# Side-chain replacements in a minibinder against a HEPN domain-containing protein

The starting design was a helical minibinder of 94 residues, modelled against a HEPN domain-containing protein.

Target sequence: MKAEPLHEGKRWMTQAEYDLKDAEFTFKGKRYNLTCFLAQQSAEKALKAFLYSKGAEQVWGHSVAELCEEAIKIDEIFKKLKSEAAPLDKFYIPTRYPNGLPGGIPAEAFDKYDAERGLEMAKRVINFIKEKLGEE

Starting binder: MSEEEKLEEKANELLEEVLGEIEDVRDEEKGKEEPNEAVLFLVSVYMGALARIYIDFLRGKISVDQYYNSIKDARKQFREDRKVAEALFEKRQQ

Folding the sequences together gives this model.
Amino acid sequence: MKAEPLHEGKRWMTQAEYDLKDAEFTFKGKRYNLTCFLAQQSAEKALKAFLYSKGAEQVWGHSVAELCEEAIKIDEIFKKLKSEAAPLDKFYIPTRYPNGLPGGIPAEAFDKYDAERGLEMAKRVINFIKEKLGEE
Amino acid sequence: MSEEEKLEEKANELLEEVLGEIEDVRDEEKGKEEPNEAVLFLVSVYMGALARIYIDFLRGKISVDQYYNSIKDARKQFREDRKVAEALFEKRQQ
Repeated sequence: MKAEPLHEGKRWMTQAEYDLKDAEFTFKGKRYNLTCFLAQQSAEKALKAFLYSKGAEQVWGHSVAELCEEAIKIDEIFKKLKSEAAPLDKFYIPTRYPNGLPGGIPAEAFDKYDAERGLEMAKRVINFIKEKLGEE
Repeated sequence: MSEEEKLEEKANELLEEVLGEIEDVRDEEKGKEEPNEAVLFLVSVYMGALARIYIDFLRGKISVDQYYNSIKDARKQFREDRKVAEALFEKRQQ
């Protein structure tokens, strides 16, 4: 039997909230690269939580922008969220190259300013999704 | 050999050592059933940081002292970030 959609959504939302707490923890420890990674992960999981809560069976992808596009198909209010949170995709670095090191442009280390912006965006996504799920 | 030439040789050796360490971490992590994505992210970030340090040195933007010390700092920060990433991952598994 498939898990009930709202239960599956809440499971993903719990993981998203853990990632946000870890992002805040790493920010206090000045581990800004990890803060940026976790902020993106938090937003990604929160968007997946919304989609699963609406009955999605398999939500693919890691892009906040693309996940927002899927959410827009359900509720156009996500257009505003997409514009506010899509910059989190800066912190998603594809690391799955077939034969070794990434062949693209080298990633740059992220600083405190990047981490502050990432946290702000992740919090907006978390709060928005909590309202959509009825978790205030 | 001049002191600057000795330090450059030492820095180049350290760069190769640190790149190898990071590559070994990447390879080890990719071989796991549940790879720690934060560690793989850190691999990408620090490989890029080291490439920039090297390019900046070749272009004369940083001194040989800055080149050497930046590599040392990058290794230190990678190891510290990795330790935190592993601790968070392990905690989530409990």

The binder sat mainly on its second and third helices. From helix 2, Phe41 and Leu42 covered a patch around the target's Asn33, Leu34 and Phe37, while Val45 and Arg52 reached the target's Ala109 and Glu108. From helix 3, Gln77, Glu80 and Asp81 gathered around target Arg31, Leu88 rested against target Phe25, and Arg92 paired with target Asp19 and Asp22.

All structures here were computed, and each change in binding reflects a model's assessment of the interface, not a measurement. Every mutant was built on the best design so far, called the parent, and compared with it. Replacements are always in the binder.

## Leu42Tyr

Leu42, on helix 2, lay against target Leu34. Introduced into this binder, Leu42Tyr was a large predicted setback for binding, and the model could no longer place the binder reliably. A long, rigid ring with a hydroxyl probably did not fit this leucine-to-leucine contact.

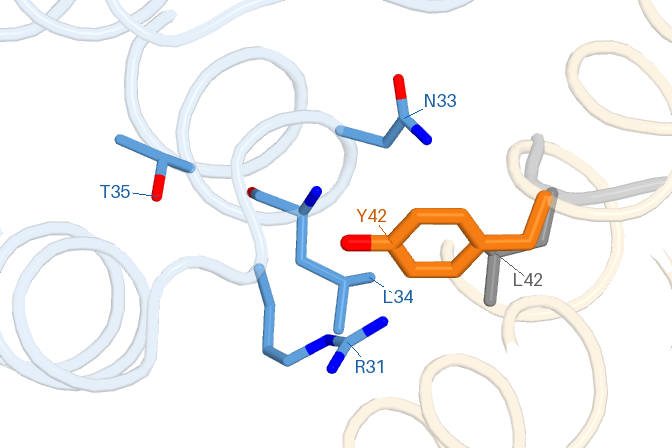
Leu42Tyr laid onto the parent's pose near target Arg31, Asn33, Leu34 and Thr35, with the old side chain gray, the new one orange and target residues blue. Dashes in these pictures mark polar contacts in a single prediction; the discussion ignores those that don't recur across predictions.

## Glu23Asp/Leu88Tyr/Arg92Ile

Glu23, on helix 1, had no lasting target contact. Leu88 touched target Asp22 and Phe25, and Arg92 formed salt bridges with target Asp19 and Asp22. The predicted verdict was sharply reduced binding, with no dependable pose. Isoleucine cannot pair with acids, and tyrosine may have crowded position 88, but their effects could not be separated.

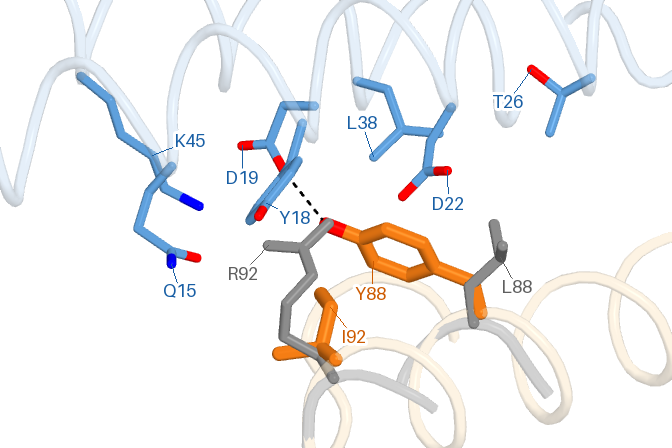
Leu88Tyr and Arg92Ile with target residues including Asp19, Asp22 and Leu38.

## Glu23Asp/Phe41Asn/Ala49Arg/Arg92Ala

Phe41 nestled among target Asn33, Phe37, Ile93 and Phe110, and Ala49, further along helix 2, grazed target Ala107. Both were replaced along with the outlying Glu23 and the salt-bridging Arg92. The predicted call was much weaker binding, and the docking became uncertain. Giving up an aromatic anchor and a charged one together was a plausible cause.

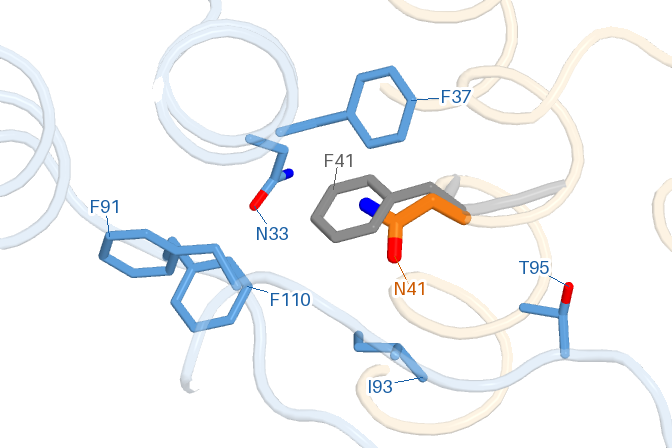
Phe41Asn laid onto the parent's pose near target Asn33, Phe37, Ile93 and Phe110.

## Asp81Tyr

Asp81, on helix 3, made a salt bridge with target Arg31. The Asp81Tyr change badly hurt predicted binding and left no trustworthy pose. Tyrosine removed the charge and added bulk, suggesting that this spot needed a small acid.

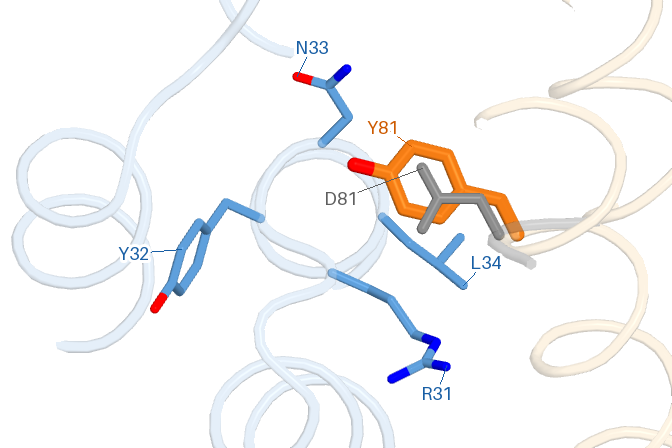
Asp81Tyr beside target Arg31, Tyr32, Asn33 and Leu34.

## Arg52Gln

Arg52, on helix 2, lay against target Glu108 and formed a salt bridge with it. The model's output for Arg52Gln was improved binding, and this mutant became the parent. Gln52 only brushed Glu108, while binder Val45 gained contact with target Phe110. The shorter side chain may have let the helix settle differently. The salt bridge, at any rate, appeared dispensable.

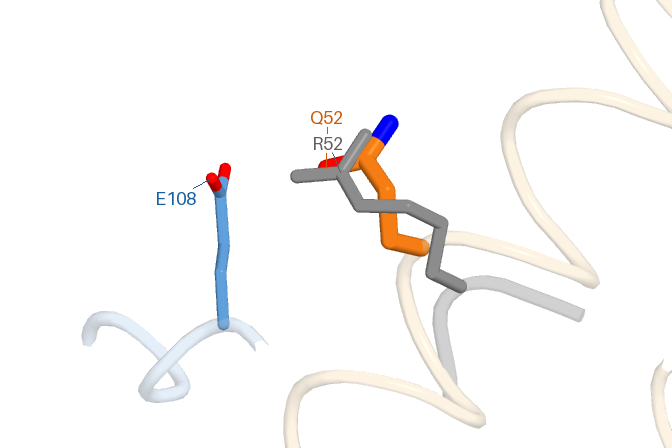
Arg52Gln beside target Glu108.

## Phe41Leu/Ala49Tyr/Glu80Gly

Phe41 occupied its largely hydrophobic patch, Ala49 skimmed target Ala107 and Ala109, and Glu80 paired with target Arg31. Together, these replacements were a severe setback for modelled binding, with no settled pose. Leucine offers less surface than phenylalanine, tyrosine may have crowded the target loop, and glycine tends to destabilize helices. Any of these could have contributed.

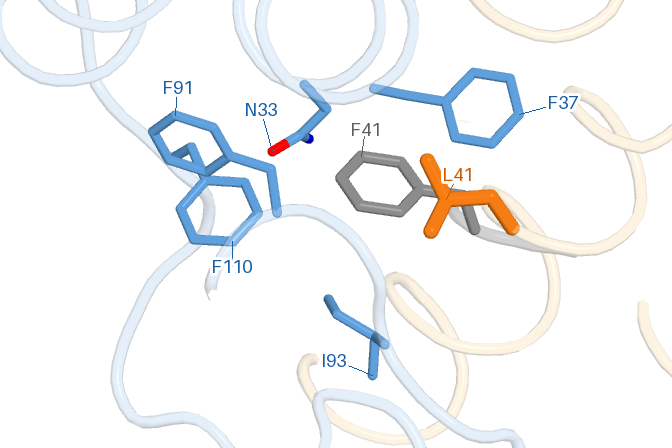
Phe41Leu among target Asn33, Phe37, Phe91, Ile93 and Phe110.

## Ala49Arg/Gln52Ser/Ala85Asn

Ala49 and Gln52 lightly touched the target's stretch from Ala107 to Ala109, and Ala85, on helix 3, sat against target Leu34. The computed verdict was greatly reduced binding, without a reliable placement. Asparagine may have been too large and polar for the Leu34 contact. Ala49Arg, now present in a second poor mutant, was also suspect.

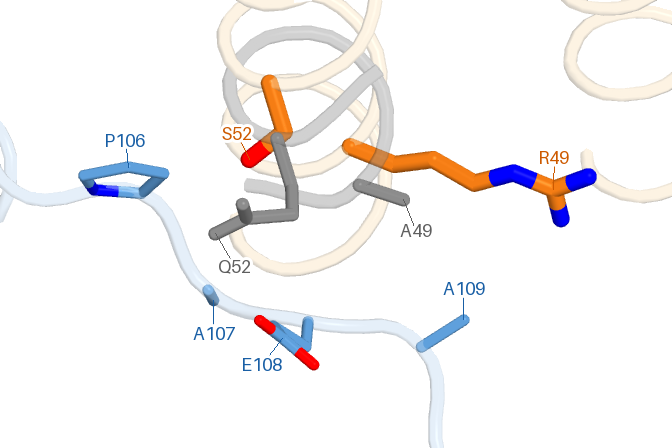
Ala49Arg and Gln52Ser beside target Pro106, Ala107, Glu108 and Ala109.

## Glu37Lys/Ser44Thr/Glu80Met/Arg92Gln

On helix 2, Glu37 grazed target Phe37 and Thr95, and Ser44 touched target Ile93. Glu80 and Arg92 held their salt bridges on helix 3. The prediction for this mutant was weaker binding.

Lys37 lay against target Phe37, Thr44 added target Ile105, and Met80 rested on target Arg31. Gln92, however, hardly reached target Asp19 and Asp22. Losing that charge pairing may have outweighed the new packing.

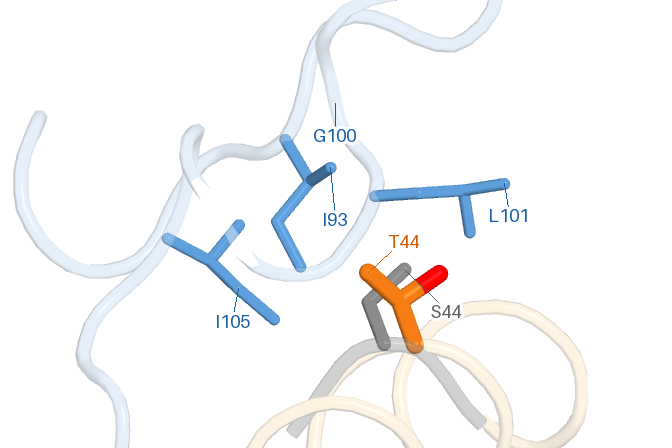
Ser44Thr with target Ile93, Gly100, Leu101 and Ile105.

## Asp56Tyr/Arg59Gln/Glu80Leu/Ala87Met

Asp56 and Arg59 on helix 2 and Ala87 on helix 3 made no persistent target contact, while Glu80 paired with target Arg31. The combined change helped predicted binding and was carried forward as the new parent.

Leu80 packed against Arg31, whose long side chain offers nonpolar surface as well as charge, and Met87 reached target Phe25. Tyr56 and Gln59 stayed clear of the target, and binder Val45 lost target Phe110. The added helix 3 packing was a likely explanation, though no replacement was tested alone.

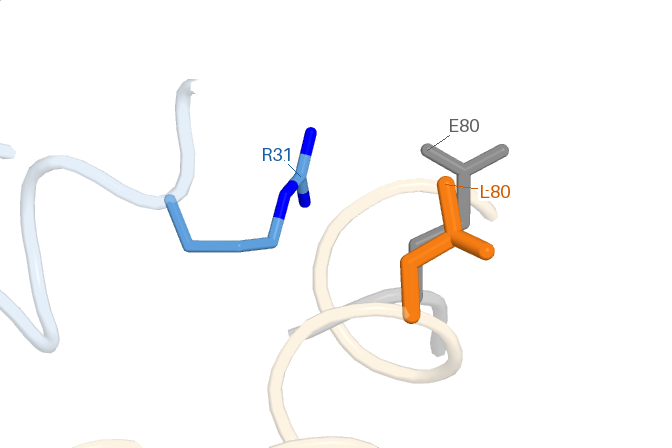
Glu80Leu beside target Arg31.

## Ala49Leu

In this parent, Ala49 made a backbone-to-backbone hydrogen bond with target Ala107. The model returned essentially unaltered binding for Ala49Leu, so the parent stayed. Leu49 merely brushed target Ala109, and the hydrogen bond was gone. The position apparently had room for an aliphatic side chain larger than alanine.

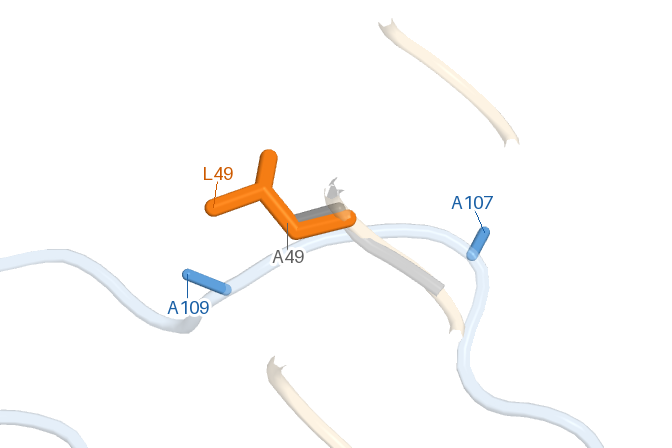
Ala49Leu near target Ala107 and Ala109.

## Glu37Lys/Phe41Tyr/Val43Ile/Leu88Glu

Glu37 skimmed target Phe37 and Thr95, Phe41 filled its patch, Val43 had no regular target partner, and Leu88 touched target Asp22 and Phe25. This set was a major predicted setback for binding, leaving the pose unresolved. Glu88 was a reasonable suspect, since it would put a negative charge beside Asp22 and remove nonpolar cover from Phe25.

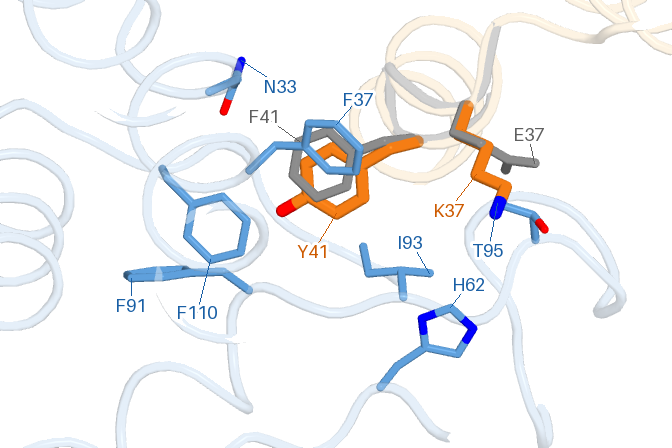
Phe41Tyr and Glu37Lys laid onto the parent's pose near target Asn33, Phe37, Ile93 and Thr95.

## Val43Ser/Val45Pro/Met47Phe/Gln77Arg

Val43 was off the interface, Val45 lay against target Ala109, Met47 grazed target Asn99, and Gln77 hydrogen-bonded to target Arg31. The model's verdict was reduced binding.

Pro45 shifted to target Asn33, Ser43 and Phe47 found no stable partner, and Arg77 traded Arg31 for a salt bridge with target Glu108. That bridge perhaps could not offset the lost hydrogen bond and a proline's strain on helix 2.

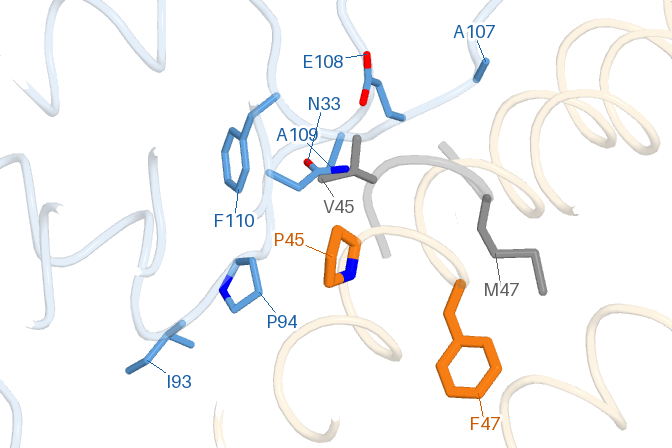
Val45Pro and Met47Phe with target residues including Asn33, Ile93, Ala109 and Phe110.

## Val43Trp/Ala49Thr/Gln52His/Leu88His

Val43 again had no target partner. Ala49 and Gln52 hydrogen-bonded to target Ala107 and Glu108 respectively, and Leu88 sat against target Asp22 and Phe25. The predicted call was far weaker binding, with no credible docking. Every mutant replacing Leu88 had fared this way, hinting that leucine suited the site, although other replacements always came along.

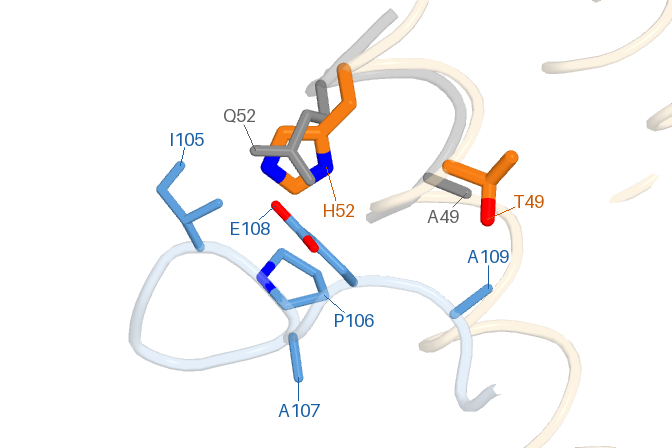
Gln52His and Ala49Thr beside the target segment from Ile105 to Ala109.

## Asp81Leu

Asp81 now combined its salt bridge to target Arg31 with a hydrogen bond to target Asn33. The Asp81Leu change hurt computed binding heavily, and no clear pose emerged. Leucine is close to aspartate in shape but can make neither interaction. Together with Asp81Tyr, this pointed to the carboxylate as the important feature.

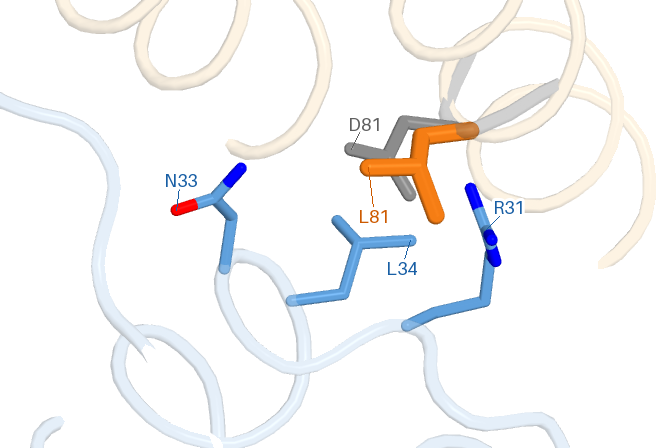
Asp81Leu laid onto the parent's pose near target Arg31, Asn33 and Leu34.

## Gly48Tyr

Gly48, on helix 2, just reached target Pro106 and Ala107. The model's output for Gly48Tyr was impaired binding. Tyr48 pressed against target Pro106, Ala107 and Glu108, so the extra contact did not account for the result. The ring may have propped the helix away from its preferred seat.

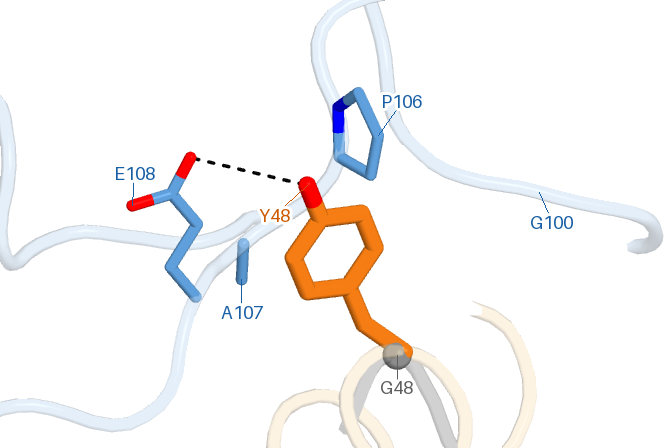
Gly48Tyr with target Gly100, Pro106, Ala107 and Glu108.

## Lys30Phe/Phe41Tyr/Val43Asp/Met47Pro

Lys30, on helix 1, lightly touched target Thr95, and Met47 did the same with target Asn99. Phe41 sat in its patch, with Val43 off the interface. Introduced together, the replacements were a predicted setback for binding.

Tyr41 kept target Asn33 and Phe37 but lost Ile93 and Phe110. Phe30 and Pro47 made no lasting contact, Asp43 grazed target Tyr97, and binder Asp81 picked up target Leu34. Poorer packing at 41 and a helix proline were both plausible causes.

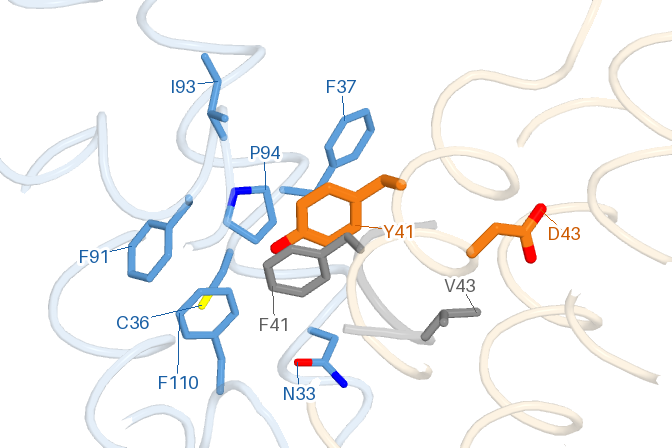
Phe41Tyr and Val43Asp with target residues including Asn33, Phe37, Ile93 and Phe110.

## Phe41Trp/Val45Leu/Ala49Ile

These positions ran along one face of helix 2. Phe41 touched target Asn33, Phe37, Ile93 and Phe110, Val45 met target Ala109, and Ala49 bonded to the backbone of target Ala107. The predicted verdict was improved binding, and this mutant became the parent.

Trp41 kept Asn33, Phe37 and Phe110 and added a hydrogen bond to the backbone of target Phe91. Leu45 moved onto Asn33, Ile49 took over Ala109, and binder Gln77 gained a backbone hydrogen bond with target Arg31. Tryptophan's broad ring and NH donor seemed well matched to the site, but the credit belonged to the whole set.

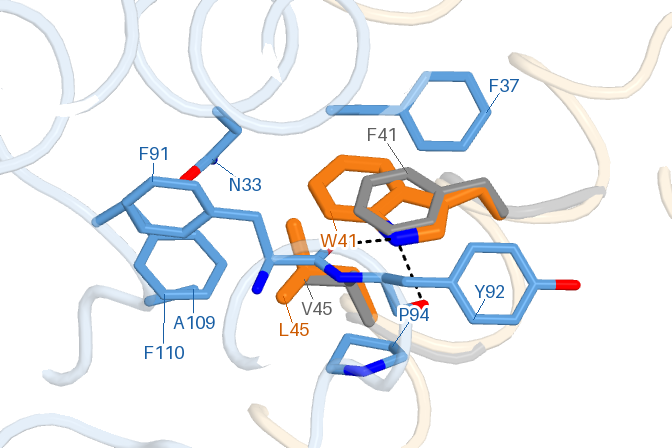
Phe41Trp and Val45Leu, with the old binder laid onto the new pose, near target Asn33, Phe37, Phe91 and Phe110.

## Tyr56Asn/Leu58Ile/Gln77Glu/Leu80Ala

Tyr56 and Leu58, on helix 2, lay outside the interface. Gln77 hydrogen-bonded to target Arg31, and Leu80 leaned on that same arginine. The predicted call was little change in binding, and the parent was retained.

Glu77 kept the backbone hydrogen bond and formed a salt bridge with Arg31, whereas Ala80 scarcely reached it. Asn56 and Ile58 remained uninvolved. The added charge pairing and lost packing may have cancelled out.

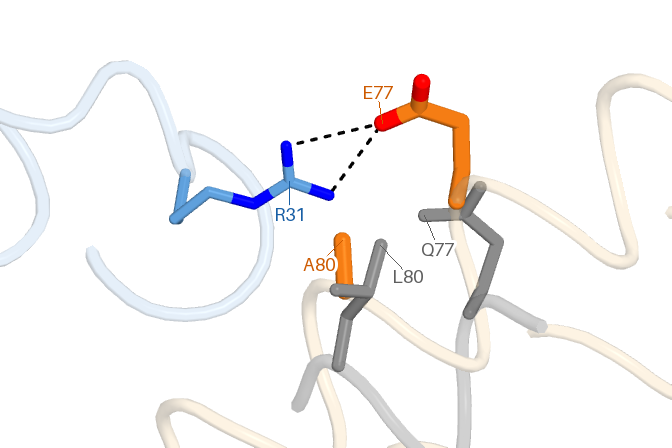
Gln77Glu and Leu80Ala beside target Arg31.

## Val43Ala

Val43, on helix 2, had no consistent contact with the target. The Val43Ala change was roughly neutral for predicted binding and was not kept. Ala43 made no contact either, as expected for a position outside the interface.

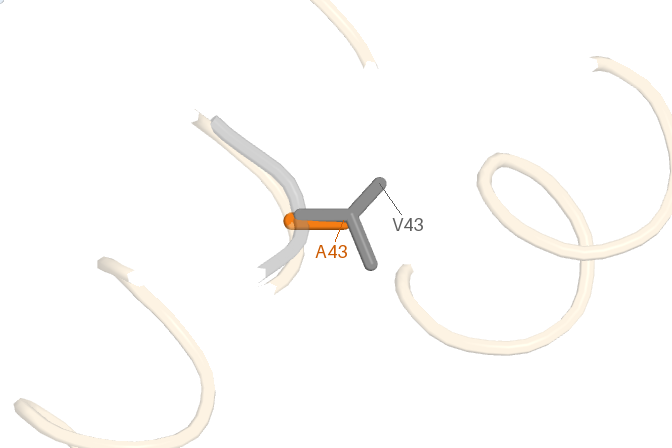
Val43Ala, with no target residue close enough to be drawn.

## The resulting design

The best design overall was the Phe41Trp/Val45Leu/Ala49Ile mutant, which also carried Arg52Gln and Asp56Tyr/Arg59Gln/Glu80Leu/Ala87Met. Its predicted binding was far better than that of the start, and its interface was modelled with confidence.

Final binder: MSEEEKLEEKANELLEEVLGEIEDVRDEEKGKEEPNEAVLWLVSLYMGILAQIYIYFLQGKISVDQYYNSIKDARKQFRLDRKVAEMLFEKRQQ

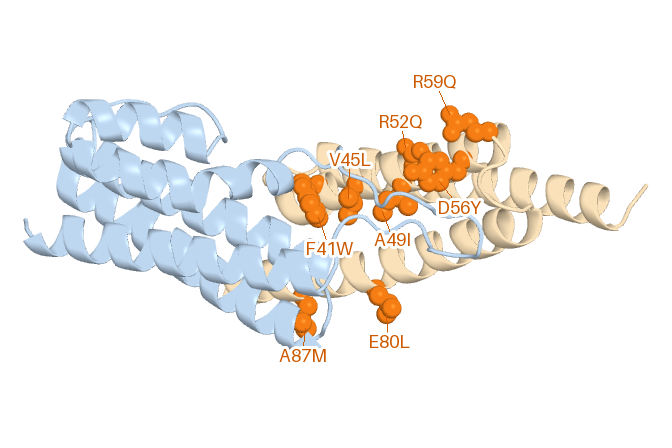
The final complex, with the target pale blue, the binder pale orange and side chains that differ from the start shown as orange spheres.

## What this target wants from a binder

The predictions favored a nonpolar core across the target's Asn33, Leu34 and Phe37. On helix 2, that meant a large aromatic at 41, with tryptophan in the best design, leucine at 42, and aliphatic side chains at 45 and 49. Ala38 covered target Phe37, and Tyr46 hydrogen-bonded to target Asn33. On helix 3, Val84 and Ala85 closed over target Leu34, while Met87 and Leu88 covered target Phe25.

Among the polar contacts, the clearest predicted preference was for aspartate at 81, engaging target Arg31 and Asn33. Glutamine or glutamate at 77 could also engage Arg31, and position 80 did not need a charge. Arginine at 92, facing target Asp19 and Asp22, looked worth keeping, although it was never replaced alone. At 52, glutamine was favored over arginine despite the lost salt bridge.

The single replacements argued against tyrosine at 42 or 48 and against giving up the acid at 81. More tentatively, the combined mutants argued against smaller side chains at 41, arginine or tyrosine at 49, polar or aromatic residues at 88, and proline within helix 2.